# Reading the interface of a minibinder against a fructose phosphotransferase

The surface this binder covers is a patch of helices and neighbouring loops, with both hydrophobic and charged side chains. It belongs to a bacterial protein-N(pi)-phosphohistidine--D-fructose phosphotransferase, and the sequence shown may be a single domain of that protein.

Target sequence: MKIVAVTACPTGIAHTYMAADVLTKTAHQLGIQIQVETQGAMGIENLLTPQDIARADIVLIASDIEVEQRGRFTGSKIHCVTIEEVLINPTAVIQRCQEL

The binder is an 88-residue minibinder that meets this patch with its strands and loops.

Starting design: GMYDVKRVTYILDGVEVTLDLNKLETPNGKLVRVNAKLATFYIEVNGKQYFVAIREDEDDPDTAIVHVIDLGDVRAVRTLTARAEYNN

Every structure and binding outcome here comes from computation, and none from experiment. Each round makes one mutation in the binder and compares the result with the reference, the best design up to that point.

## The helical face

Q: In round 1, would ordering F51S be expected to give me a better binder than I have now?

A: No, a far worse predicted binder. F51, on strand 5, rests against target A14, Y17 and M18. With serine, the binder cannot be placed reliably on the target. A small polar side chain probably leaves this hydrophobic patch uncovered. The starting design remains the reference.

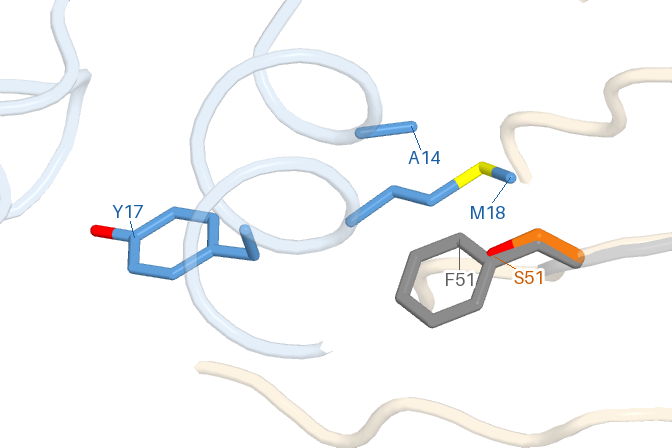
F51S is laid onto the earlier design's pose, with the old side chain in gray, the new one in orange and target A14, Y17 and M18 in blue. In every panel, a dashed line is a polar contact in that particular model; the text follows the consensus of the predictions, so the two can differ.

Q: In round 2, is predicted binding preserved, improved or reduced following Y42K?

A: Reduced. Binder Y42, on strand 4, lies against target D21 and hydrogen bonds to it. Lysine could in principle pair with that aspartate, but the variant has no dependable bound arrangement. A flexible charged chain seems a poor substitute for a hydroxyl held on a rigid ring.

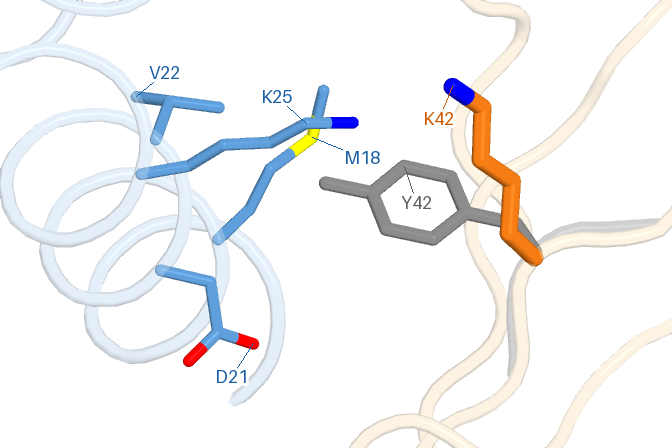
Y42K is shown with target M18, D21, V22 and K25.

Q: How would you characterise the modelled outcome of I69F in round 3?

A: Severely impaired binding is predicted. I69, on strand 6, fits against target A14, H15 and M18. The phenylalanine variant's placement is too uncertain to read contacts from. Both residues are hydrophobic, so the ring's size or shape is the likely problem.

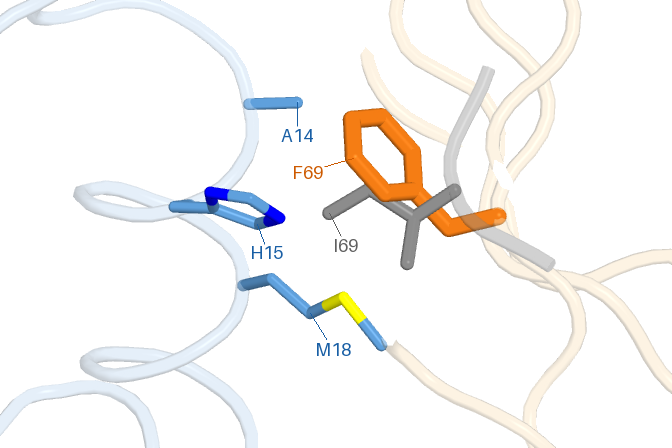
I69F is shown with target A14, H15 and M18.

## The flanking contacts

Q: Round 4 tries K37L: is it predicted to be a better binder, a worse binder or equivalent?

A: Equivalent. K37 sits in a binder loop against target M42. Leucine keeps that contact and adds target E45, while binder R55 also comes to touch target M42. The extra contacts bring no clear benefit, and the reference keeps lysine.

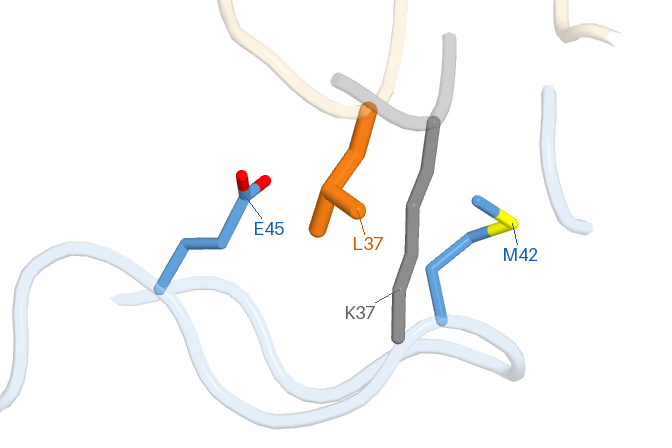
K37L is shown with target M42 and E45.

Q: Gain, loss or no change in predicted binding from R75K in round 5?

A: Essentially no change. R75, in a binder loop, touches target E84 and forms a salt bridge with it. Lysine does the same, suggesting that either positive side chain serves. Arginine stays.

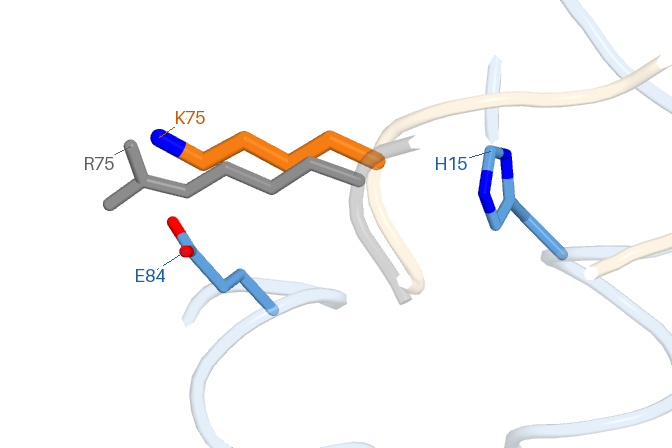
R75K is shown with target H15 and E84.

Q: Would ordering V32N in round 6 be expected to give me a better binder?

A: Yes, a better predicted binder. V32, on strand 3, only grazes target D21, whereas asparagine hydrogen bonds to target D21 and K25. An amide can both donate and accept hydrogen bonds, which probably suits these neighbouring opposite charges. V32N is carried into the reference.

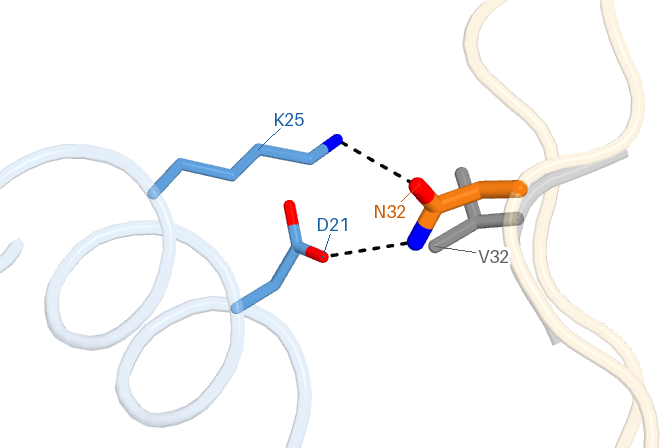
V32N is shown with target D21 and K25.

## Strands 5 and 6

Q: In round 7, is predicted binding preserved, improved or reduced following H67Y?

A: Preserved. H67, on strand 6, leans on target I13, and tyrosine does too. One flat ring appears to stand in for another, and the reference is unchanged.

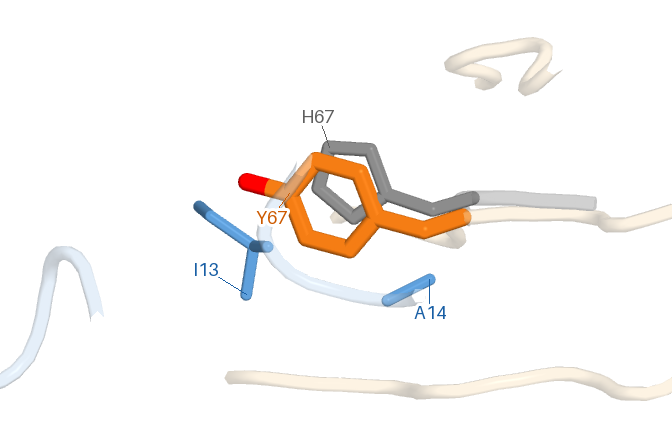
H67Y is shown with target I13 and A14.

Q: How would you characterise the modelled outcome of F51L in round 8?

A: Predicted binding is greatly impaired. In the current reference F51 contacts target M18, while the leucine variant finds no trustworthy placement. Taken with the serine result, this suggests that hydrophobicity alone is insufficient and that the ring's breadth or reach matters.

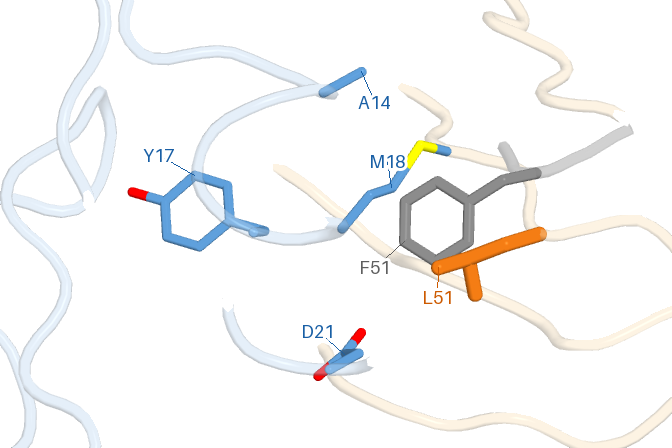
F51L is shown with target A14, Y17, M18 and D21.

Q: Round 9 tries H67L: is it predicted to be a better binder, a worse binder or equivalent?

A: A worse binder in the model. Leucine trades histidine's contact with target I13 for one with target A14. Tyrosine keeps the I13 contact and is tolerated, so losing it may be the cost, although leucine also lacks a polar group.

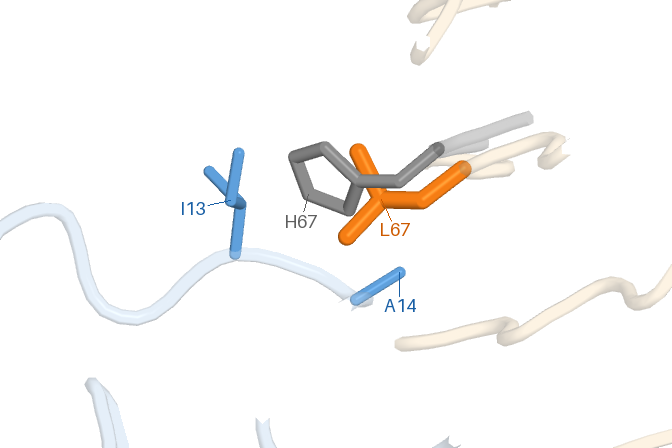
H67L is shown with target I13 and A14.

## The binder's loops

Q: Gain, loss or no change in predicted binding from K37Y in round 10?

A: No real change. In this reference K37 touches target M42 and hydrogen bonds to its backbone. Tyrosine keeps the packing without the bond, and binder L38 loses touch with target M42. Those details seem to matter little, and lysine stays.

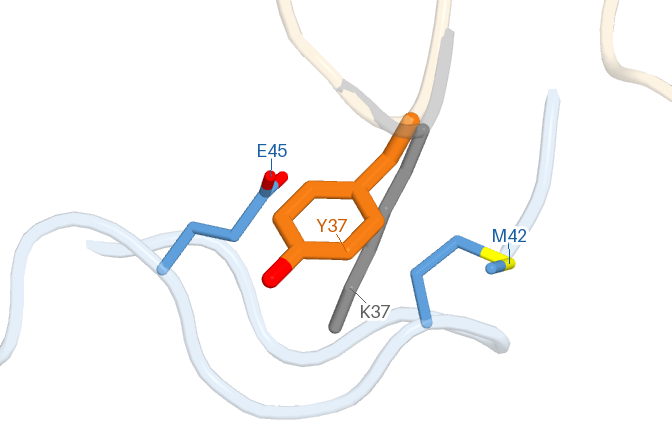
K37Y is shown with target M42 and E45.

Q: Would ordering R75Y in round 11 be expected to give me a better binder?

A: No, a worse predicted binder. Tyrosine still lies against target E84, but a hydrogen bond replaces the salt bridge. Binder L38 again parts from target M42, which also happens without penalty in round 10. Since lysine is tolerated at position 75, the missing positive charge is the likelier cause.

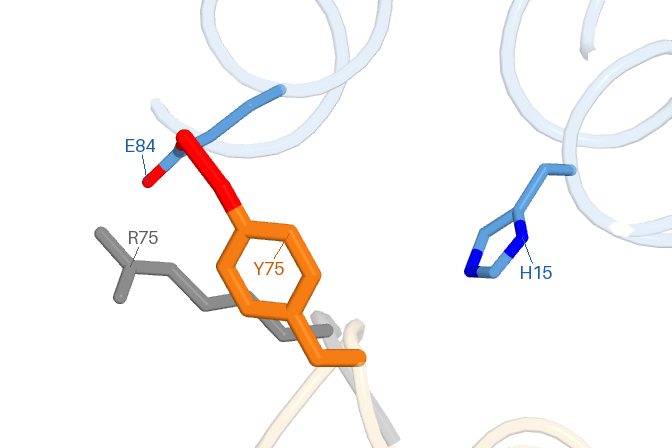
R75Y is shown with target H15 and E84.

## The strands facing target Y17 and D21

Q: In round 12, is predicted binding preserved, improved or reduced following Y42I?

A: Sharply reduced. Tyrosine's packing and hydrogen bond with target D21 disappear, and isoleucine makes no lasting contact with the target. It is shorter and has no hydroxyl. As with lysine, the result points to a need for tyrosine's combination of ring and polar tip.

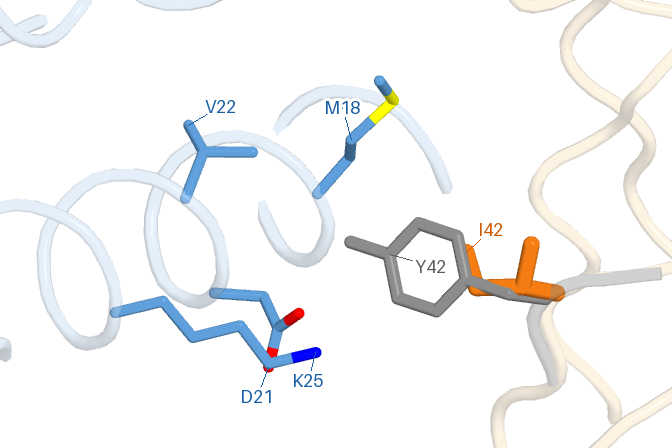
Y42I is shown with target M18, D21, V22 and K25.

Q: How would you characterise the modelled outcome of L38V in round 13?

A: Improved binding is predicted. L38, on strand 4, sits against target Y17 and M42, and valine touches the same residues, so the contacts do not explain the gain. Valine's general preference for strands is one possible contributor. L38V joins V32N in the reference.

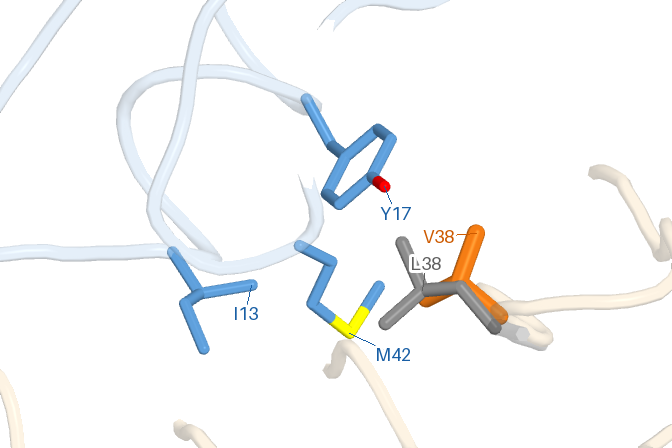
L38V is shown with target I13, Y17 and M42.

Q: Round 14 tries N32V: is it predicted to be a better binder, a worse binder or equivalent?

A: A worse predicted binder. Returning to valine removes the hydrogen bonds to target D21 and K25 and leaves only a glancing touch on D21. Binder R33 gains contact with target Y17, apparently without making up the difference. This agrees with round 6, and N32 stays.

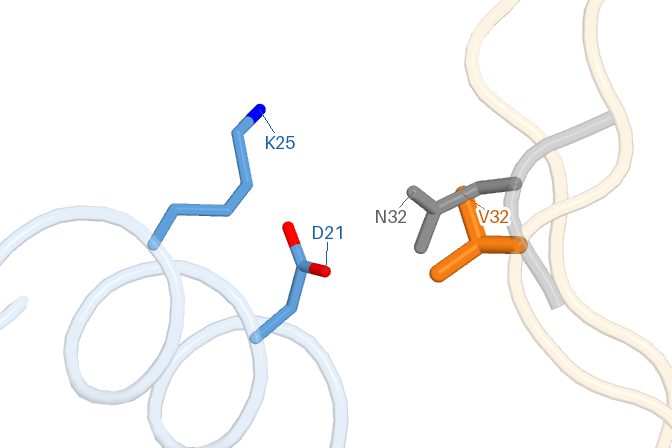
N32V is shown with target D21 and K25.

Q: Gain, loss or no change in predicted binding from F51Y in round 15?

A: Loss. F51 here contacts target Y17 and M18. Tyrosine instead lies against target M18 and D21, hydrogen bonding to D21 and to the M18 backbone, and binder R33 gains a salt bridge with target D21. However, binder Y42 loses both its packing and its bond with target D21, and binder N32 loses its bond to target K25. The added hydroxyl seems to compete for an aspartate that already has good partners.

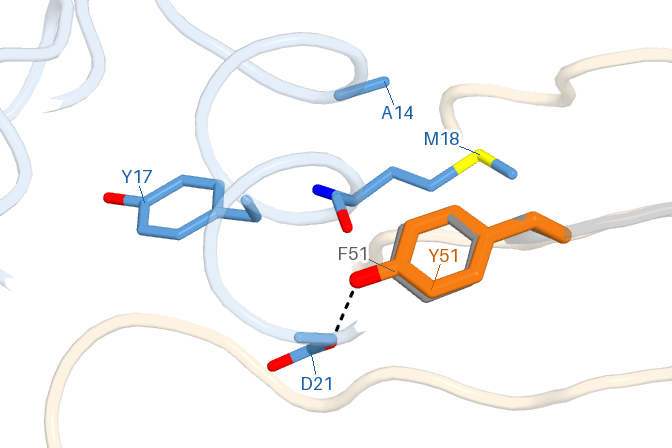
F51Y is shown with target A14, Y17, M18 and D21.

## Around target G12 to H15

Q: Would ordering H67E in round 16 be expected to give me a better binder?

A: Yes, a better binder by prediction. Histidine touches only target I13. Glutamate lies along target G12, I13 and A14 and hydrogen bonds to the backbone of I13 and A14, while binder A53 gains contact with target I13. Here a target loop runs into a helix, where backbone NH groups are often free and can suit a carboxylate. That may explain why glutamate outdoes histidine, tyrosine and leucine. H67E enters the reference.

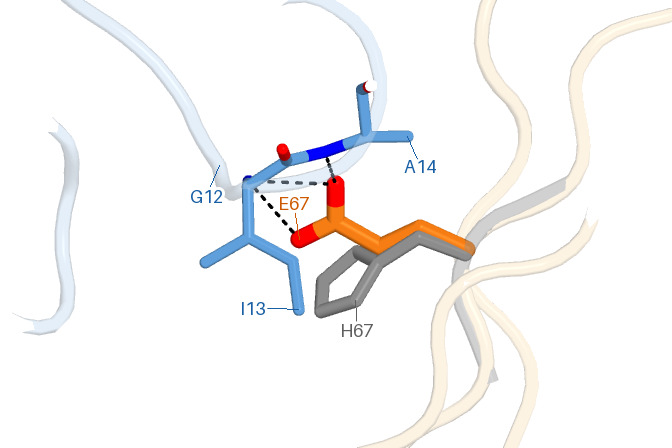
H67E is shown with target G12, I13 and A14.

Q: In round 17, is predicted binding preserved, improved or reduced following V77S?

A: Preserved. V77, on strand 7, rests on target H15, which serine hardly reaches. That contact seems to contribute little, and the reference keeps valine.

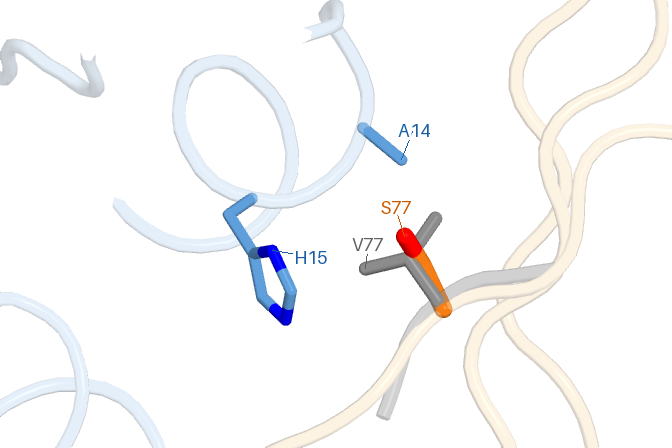
V77S is shown with target A14 and H15.

## The whole interface

The best design overall carries V32N, L38V and H67E. It is predicted to bind far better than the starting design, and its interface is modelled with confidence.

Final design: GMYDVKRVTYILDGVEVTLDLNKLETPNGKLNRVNAKVATFYIEVNGKQYFVAIREDEDDPDTAIVEVIDLGDVRAVRTLTARAEYNN

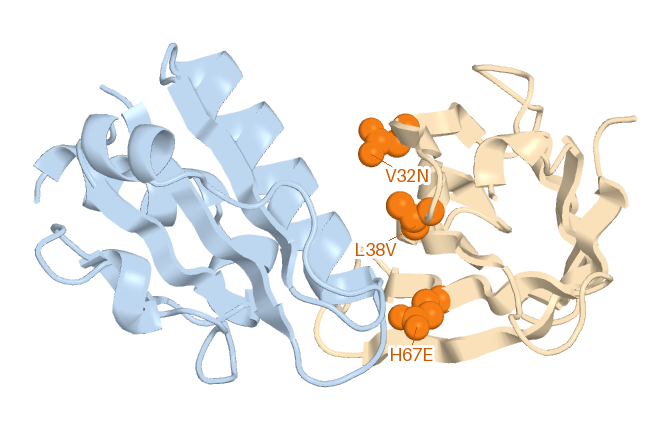
The final complex is shown with the target in pale blue, the binder in pale orange and the side chains that differ from the start as orange spheres.

The predictions favor a closely fitted hydrophobic centre, with binder F51 and I69 covering target A14, H15, Y17 and M18. Beside it, valine is preferred to leucine at binder position 38, against target Y17.

Around that centre, they favor polar groups matched to particular partners. These are binder Y42 for target D21, an amide at binder position 32 for target D21 and K25, and a carboxylate at binder position 67 for the target backbone at I13 and A14. A positive side chain is preferred at binder position 75 near target E84, although the final model shows packing there without the salt bridge. Binder positions 37 and 77 tolerate the substitutions tried.

In the binder, the predictions argue against shrinking F51 or giving it a hydroxyl, enlarging I69 to phenylalanine, and replacing Y42 with lysine or isoleucine. They also disfavor valine at 32, leucine at 67 and tyrosine at 75. A new hydrogen bond appears most useful when it leaves the existing pairings intact.